# Substitutions in a nanobody against a bacterial CENP-V/GFA protein

The surface this nanobody covers on its target, a bacterial CENP-V/GFA domain-containing protein, combines a patch of cysteines and aromatic side chains with polar strand residues, acidic loops and the C-terminal tail.

Target sequence: MQNGSCLCGAVAFTIDGELSQPSACHCGQCRKQSGHVWSSTWTHQDHLSFTASDTLTWFRASDTARRGFCRSCGSFLFWQHNDEDTISISMGALSEPTGLTLSKHIFVADKGDYYDITDDLPQRAQ

Starting nanobody: QVQLVESGGGLVRTGGSLRLSCAASGSISFESIVKWYRQAPGLQREWIATIGLFERIKYASSVEGRFTGSRENEETVYLYLNNLEPEDTAVYYCEVHFGFSDRSYWGQGTQVTVSS

Predicted starting complex, target first:
Amino acid sequence: MQNGSCLCGAVAFTIDGELSQPSACHCGQCRKQSGHVWSSTWTHQDHLSFTASDTLTWFRASDTARRGFCRSCGSFLFWQHNDEDTISISMGALSEPTGLTLSKHIFVADKGDYYDITDDLPQRAQ
Amino acid sequence: QVQLVESGGGLVRTGGSLRLSCAASGSISFESIVKWYRQAPGLQREWIATIGLFERIKYASSVEGRFTGSRENEETVYLYLNNLEPEDTAVYYCEVHFGFSDRSYWGQGTQVTVSS
């Protein structure tokens, strides 16, 4: 069981289930919302339970996907395809120790120009 | 850019089986969602299967139990069509949705024809 929250604690949750090894997303939407590369894990939404969620707010990023954040503190917490039962969860929202290690970079074709990737992890253009 | 190619369609008798594939020029990672659709002549495109994250697979009720999706690798996914019926005749399409970038790509389609 893993715990997580936004910065202010007004969104708080537990995860009881398998979590993926995290990826770092370099796409434009993730960079705009998180302020830099967004690292996330994912699981089936049935594994996720909220202990507090009154400030959880969803931004409809497109016809197909939404992005969850805390309207009190601004923390970007979740990404979800509207029709899927899986959910992506910000690595920064998880309580430590997570037991997870960054495994790859994705959407590197959209990488910002202001940084370099200096580790040896696999990179996917998309 | 990502280019998608469906293949594996053809003519088959009622009760027969086919394996469709959707292949991408770039990798189709597990962070992408692959959907299968079909479109019969004169009808609207119909969703039939989603191969989602954690290899979770959902099917439309019309094909559940007969069709099975799978990922072969980062570049190829399959849809196994079993116990085919004439009403399964359609052009079958794959769509890859690269979620975080909110981009979708479609293949050209592959024709499946099921004879009596």

All structures and binding effects described here, however plausible, are computed rather than measured. Numbering runs sequentially along each chain, not by an antibody scheme. Each step alters the working design, the best nanobody so far.

## Glycine 52 to valine and leucine 53 to tryptophan

In the binder's CDR2 loop, Gly52 grazes target Glu84, while Leu53 rests against target Trp42 and Thr86. Predicted binding after both substitutions is weaker, and they are dropped. No reliable pose emerges; crowding is possible, but neither substitution can be singled out.

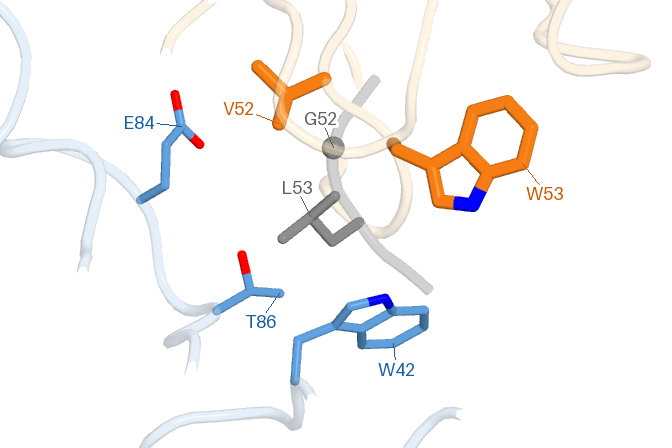
Glycine 52 to valine and leucine 53 to tryptophan, with old side chains gray, new ones orange, and target Trp42, Glu84 and Thr86 blue. Dashes in these pictures mark polar contacts in a single prediction; only those that persist from model to model count as bonds in the text.

## Histidine 97 to glutamate

His97 in CDR3 hydrogen-bonds to target Thr64. The substitution is a predicted wash, so histidine stays. Glutamate bonds to target His81 instead, while binder Lys35 loses its salt bridge to target Asp83, suggesting that gains and losses cancel.

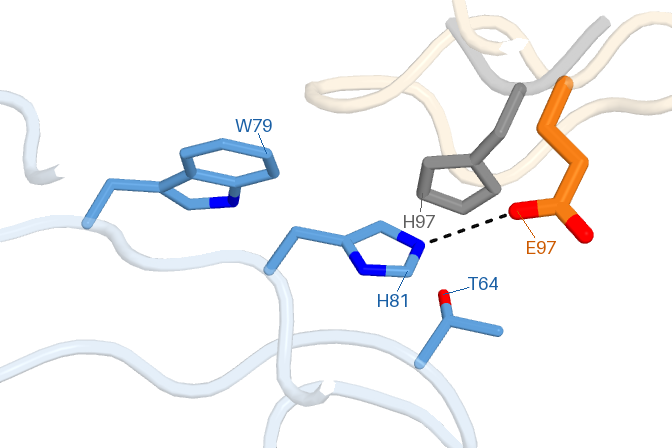
Histidine 97 to glutamate, with target Thr64, Trp79 and His81.

## Phenylalanine 54 to arginine and phenylalanine 100 to tyrosine

Phe54 in CDR2 touches target Trp42 and Thr43. Phe100 in CDR3 occupies a largely nonpolar pocket formed by target Cys25, Cys30, Trp38, Trp79, Ser88, Ile106 and Phe107. Together, the substitutions make a better predicted binder, which becomes the working design.

Arg54 hydrogen-bonds to target Thr86 and Ser88, and Tyr100 keeps most of the packing while also bonding to Ser88. Both give partners to target hydroxyl groups, so either could account for the gain.

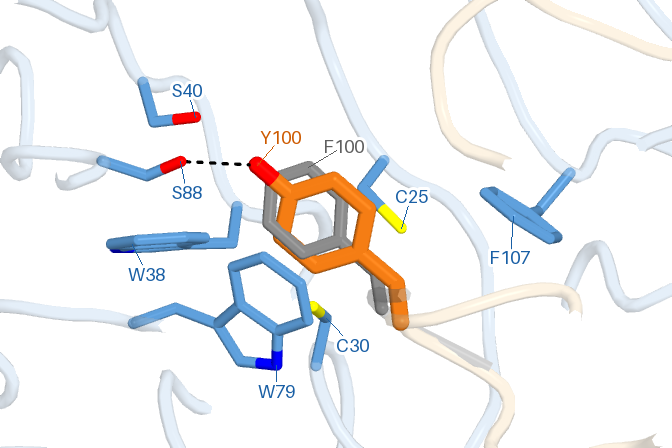
Phenylalanine 100 to tyrosine, with target Trp38, Trp79, Ser88 and Phe107.

## Serine 29 to threonine

Ser29 in CDR1 hydrogen-bonds to the backbone of the target's terminal Gln126. Threonine is expected to bind about as tightly and is not adopted. It keeps the bond and adds packing against target Arg124 and Gln126, apparently to little effect.

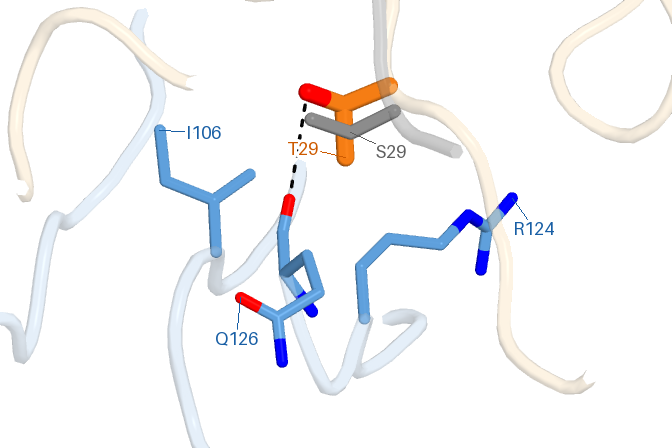
Serine 29 to threonine, with target Arg124 and Gln126.

## Arginine 54 to tyrosine and glycine 99 to tryptophan

Binder Arg54 engages target Trp42, Thr86 and Ser88, while Gly99 in CDR3 only brushes target Trp79. The doubly substituted form is predicted to grip far less tightly and is discarded. It has no dependable pose, so lost arginine bonds and excess bulk beside binder Tyr100 remain conjectures.

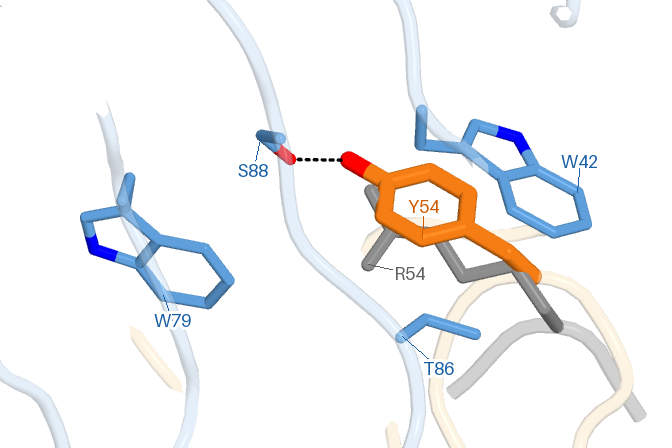
Arginine 54 to tyrosine, with target Trp42, Thr86 and Ser88.

## Leucine 53 to arginine

Binder Leu53 now lies against target Trp79 and Glu84. The computed effect of arginine is stronger binding, and it is carried forward. Arg53 lies along target Trp42 and hydrogen-bonds to target Thr86 and Ser88, while binder Arg54 gives up Thr86. A long side chain with a flat, hydrogen-donating tip plausibly suits this mixture of ring and hydroxyls.

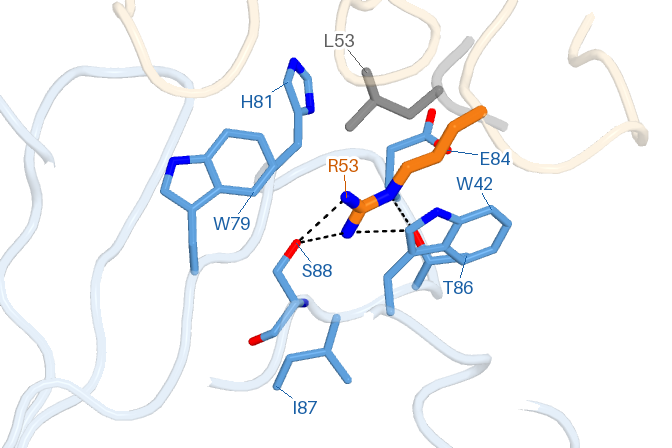
Leucine 53 to arginine, with target Trp42, Glu84, Thr86 and Ser88.

## Serine 27 to glutamine and tyrosine 100 to methionine

Ser27 in CDR1 touches target Arg124 and bonds to the target's Gln126 backbone; binder Tyr100 now bonds to target Ser40 as well as Ser88. Modelled binding after the substitutions is weaker, and neither is kept. Gln27 loses the backbone bond, while Met100 loses both serine bonds and contact with target Ile106 and Phe107. Either substitution could be responsible.

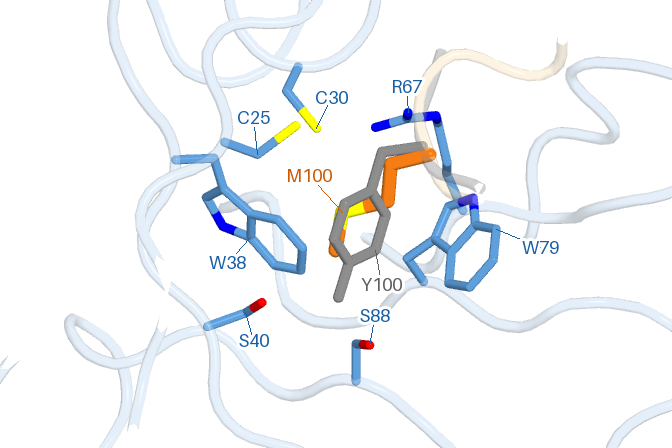
Tyrosine 100 to methionine, with target Trp38, Ser40, Trp79 and Ser88.

## Phenylalanine 30 to glutamate

Phe30 in CDR1 makes only glancing contact with target Lys104. Glutamate is a predicted improvement and joins the working design. It both touches and hydrogen-bonds to target Trp42, whose indole NH can donate to a carboxylate. This seems to outweigh binder Glu31 losing its salt bridge to target Lys104.

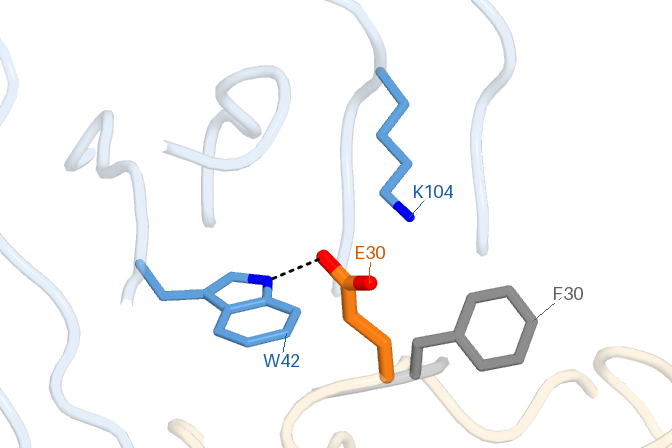
Phenylalanine 30 to glutamate, with target Trp42 and Lys104.

## Histidine 97 to glutamate, revisited

Binder His97 now rests against target Thr64 and His81. Relative to this working design, glutamate makes a poorer predicted binder and is set aside. It again bonds to target His81, but binder Ser27 and Ser29 lose their bonds to the target's tail. The cost of a substitution appears to depend on the surrounding design.

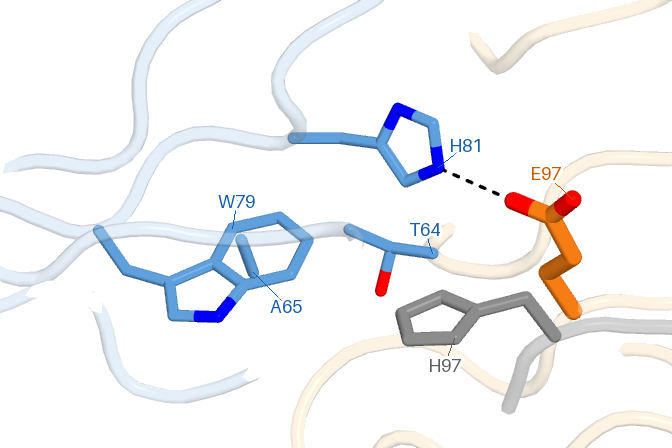
Histidine 97 to glutamate, with target Thr64, Ala65 and His81.

## Glutamate 30 to aspartate

Binder Glu30 holds target Trp42 through packing and a hydrogen bond. Aspartate is expected to bind less tightly, so glutamate remains. Asp30 forms a salt bridge with target Lys104 but leaves the tryptophan. Being one methylene shorter with the same charge, it probably lacks the reach.

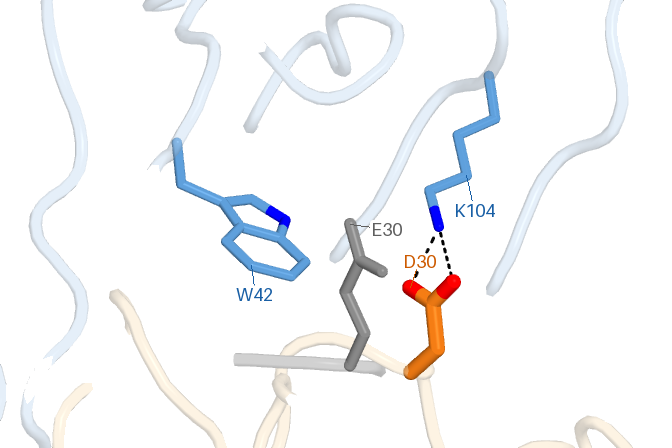
Glutamate 30 to aspartate, with target Trp42 and Lys104.

## Tyrosine 100 to histidine

Binder Tyr100 fills the pocket and bonds to target Ser40 and Ser88. The histidine form has a looser predicted grip and is rejected. His100 keeps the bond to target Ser88 but loses target Ser40, Ile106 and Phe107, suggesting that the smaller ring cannot span the pocket.

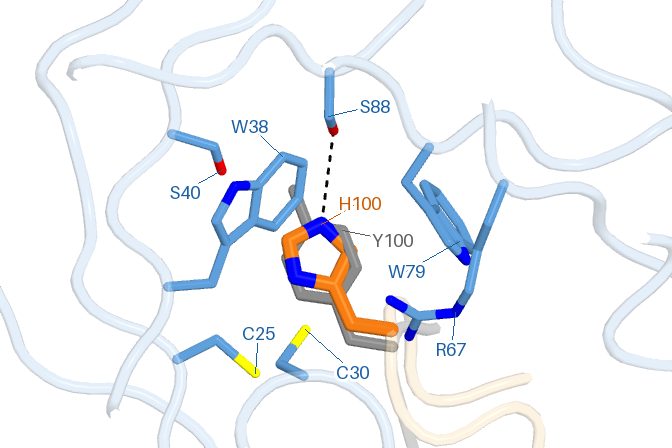
Tyrosine 100 to histidine, with target Trp38, Ser40 and Ser88.

## Arginine 103 to asparagine

Arg103 in CDR3 forms a salt bridge with target Asp110. The predicted effect is much weaker binding, and arginine stays. Short, neutral Asn103 finds no stable partner on the target, which implies that the charge pair is an important anchor.

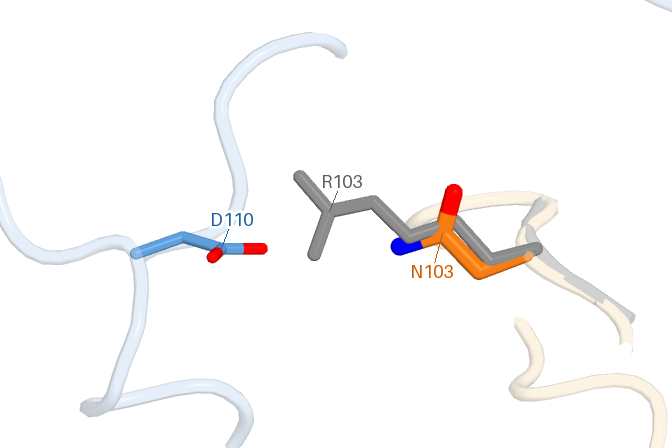
Arginine 103 to asparagine, with target Asp110.

## Serine 101 to asparagine

Ser101 in CDR3 sits against target Phe107. Computed binding after the substitution is weaker, so serine is retained. Asn101 adds contact with target Cys27 and a bond to target Gln126, but CDR1 loses hydrogen bonds to target Gln126 and Trp42. The larger side chain may shift how the binder sits.

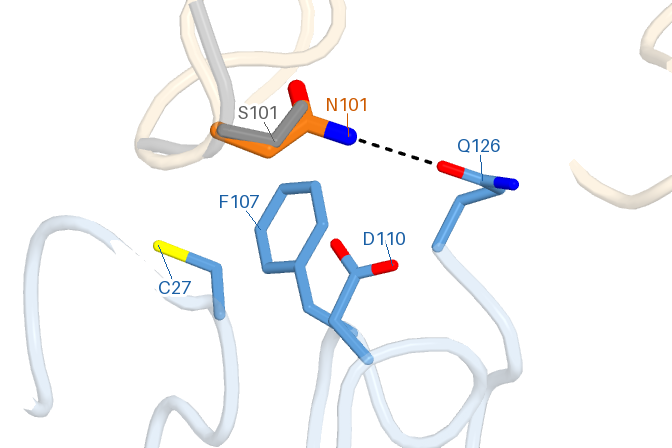
Serine 101 to asparagine, with target Cys27, Phe107 and Gln126.

## Arginine 53 to threonine

Binder Arg53 contacts target Trp42 and bonds to target Thr86 and Ser88. Threonine is a predicted impairment and is not kept. It bonds to target Glu84, while binder Arg54 takes over the two hydroxyls. The neighbouring arginine apparently cannot fully replace one at position 53.

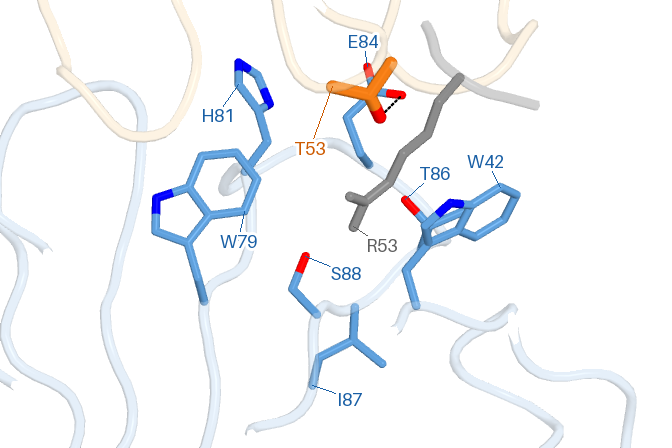
Arginine 53 to threonine, with target Trp42, Glu84, Thr86 and Ser88.

## Glutamate 31 to tyrosine and phenylalanine 98 to leucine

Glu31 in CDR1 touches target Trp79 and Phe107, and Phe98 in CDR3 touches target Phe107 and Gln126. The pair makes a poorer modelled binder and is dropped. Tyr31 moves to target Ser23, Trp42 and Ile106, binder Glu30 loses its packing against that tryptophan, and Leu98 loses the tail. Competition for the tryptophan or a looser tail could explain the decline.

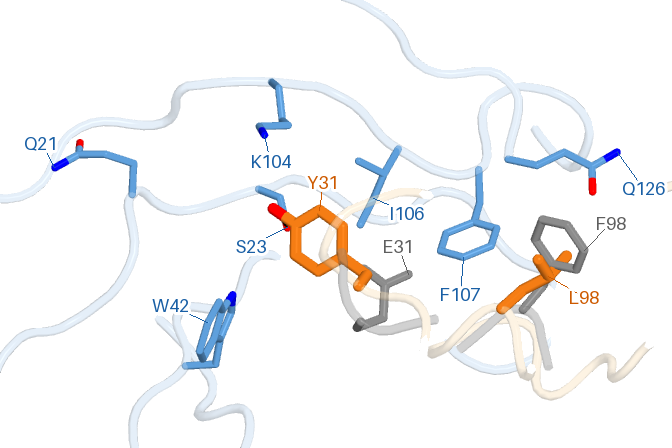
Glutamate 31 to tyrosine and phenylalanine 98 to leucine, with target Ser23, Trp42, Phe107 and Gln126.

## Glycine 99 to leucine

Binder Gly99 scarcely meets target Trp79 and Phe107. Leucine is expected to loosen binding, and glycine stays. Leu99 presses against target Trp79, but CDR1 loses bonds to target Gln126 and Trp42. Limited room would fit both this result and the earlier tryptophan pair.

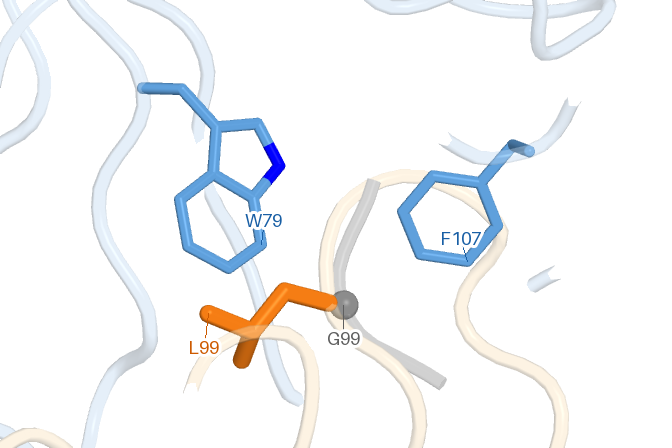
Glycine 99 to leucine, with target Trp79 and Phe107.

## Serine 101 to aspartate

Binder Ser101 still touches target Phe107. The aspartate form is predicted to grip far less tightly and is discarded. Asp101 gains contacts with target Cys27 and Gln29 but lies near negatively charged target Asp110. CDR1 loses the same bonds as with similarly sized asparagine, so repulsion probably explains the larger penalty.

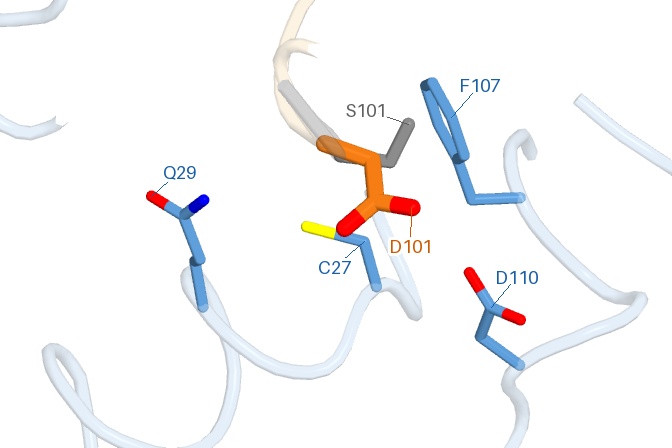
Serine 101 to aspartate, with target Gln29, Phe107 and Asp110.

## The resulting design and the target's preferences

The best design overall carries phenylalanine 30 to glutamate, leucine 53 to arginine, phenylalanine 54 to arginine and phenylalanine 100 to tyrosine. Its predicted binding is far better than that of the starting nanobody, with moderate confidence in the modelled interface.

Final sequence: QVQLVESGGGLVRTGGSLRLSCAASGSISEESIVKWYRQAPGLQREWIATIGRRERIKYASSVEGRFTGSRENEETVYLYLNNLEPEDTAVYYCEVHFGYSDRSYWGQGTQVTVSS

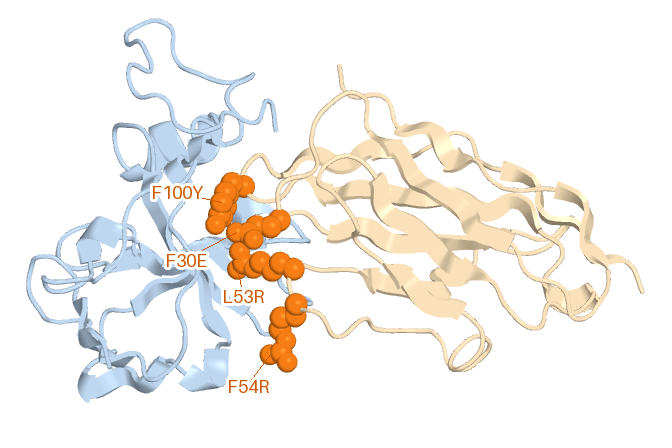
The final complex, with the target pale blue, the binder pale orange and the substituted side chains as orange spheres.

In CDR3, the predictions favor tyrosine at 100, whose ring fills the pocket while its hydroxyl reaches target Ser40 and Ser88, although its advantage over phenylalanine is never isolated. They also favor a long, positive side chain at 103, opposite target Asp110, and small residues at 99 and 101.

In CDR2, they favor arginine at 53 against target Trp42, Thr86 and Ser88. Binder Arg54 ends up paired with target Asp85 and His44, though its separate contribution is untested. In CDR1, they favor glutamate at 30, long enough to reach target Trp42, and intact bonds from positions 27 and 29 to the target's tail.

The predictions argue against bulk at 99, shorter replacements at 30, 53 and 100, and especially against losing the positive charge at 103 or placing a negative one at 101. A new local contact often fails to help when established contacts elsewhere are lost with it.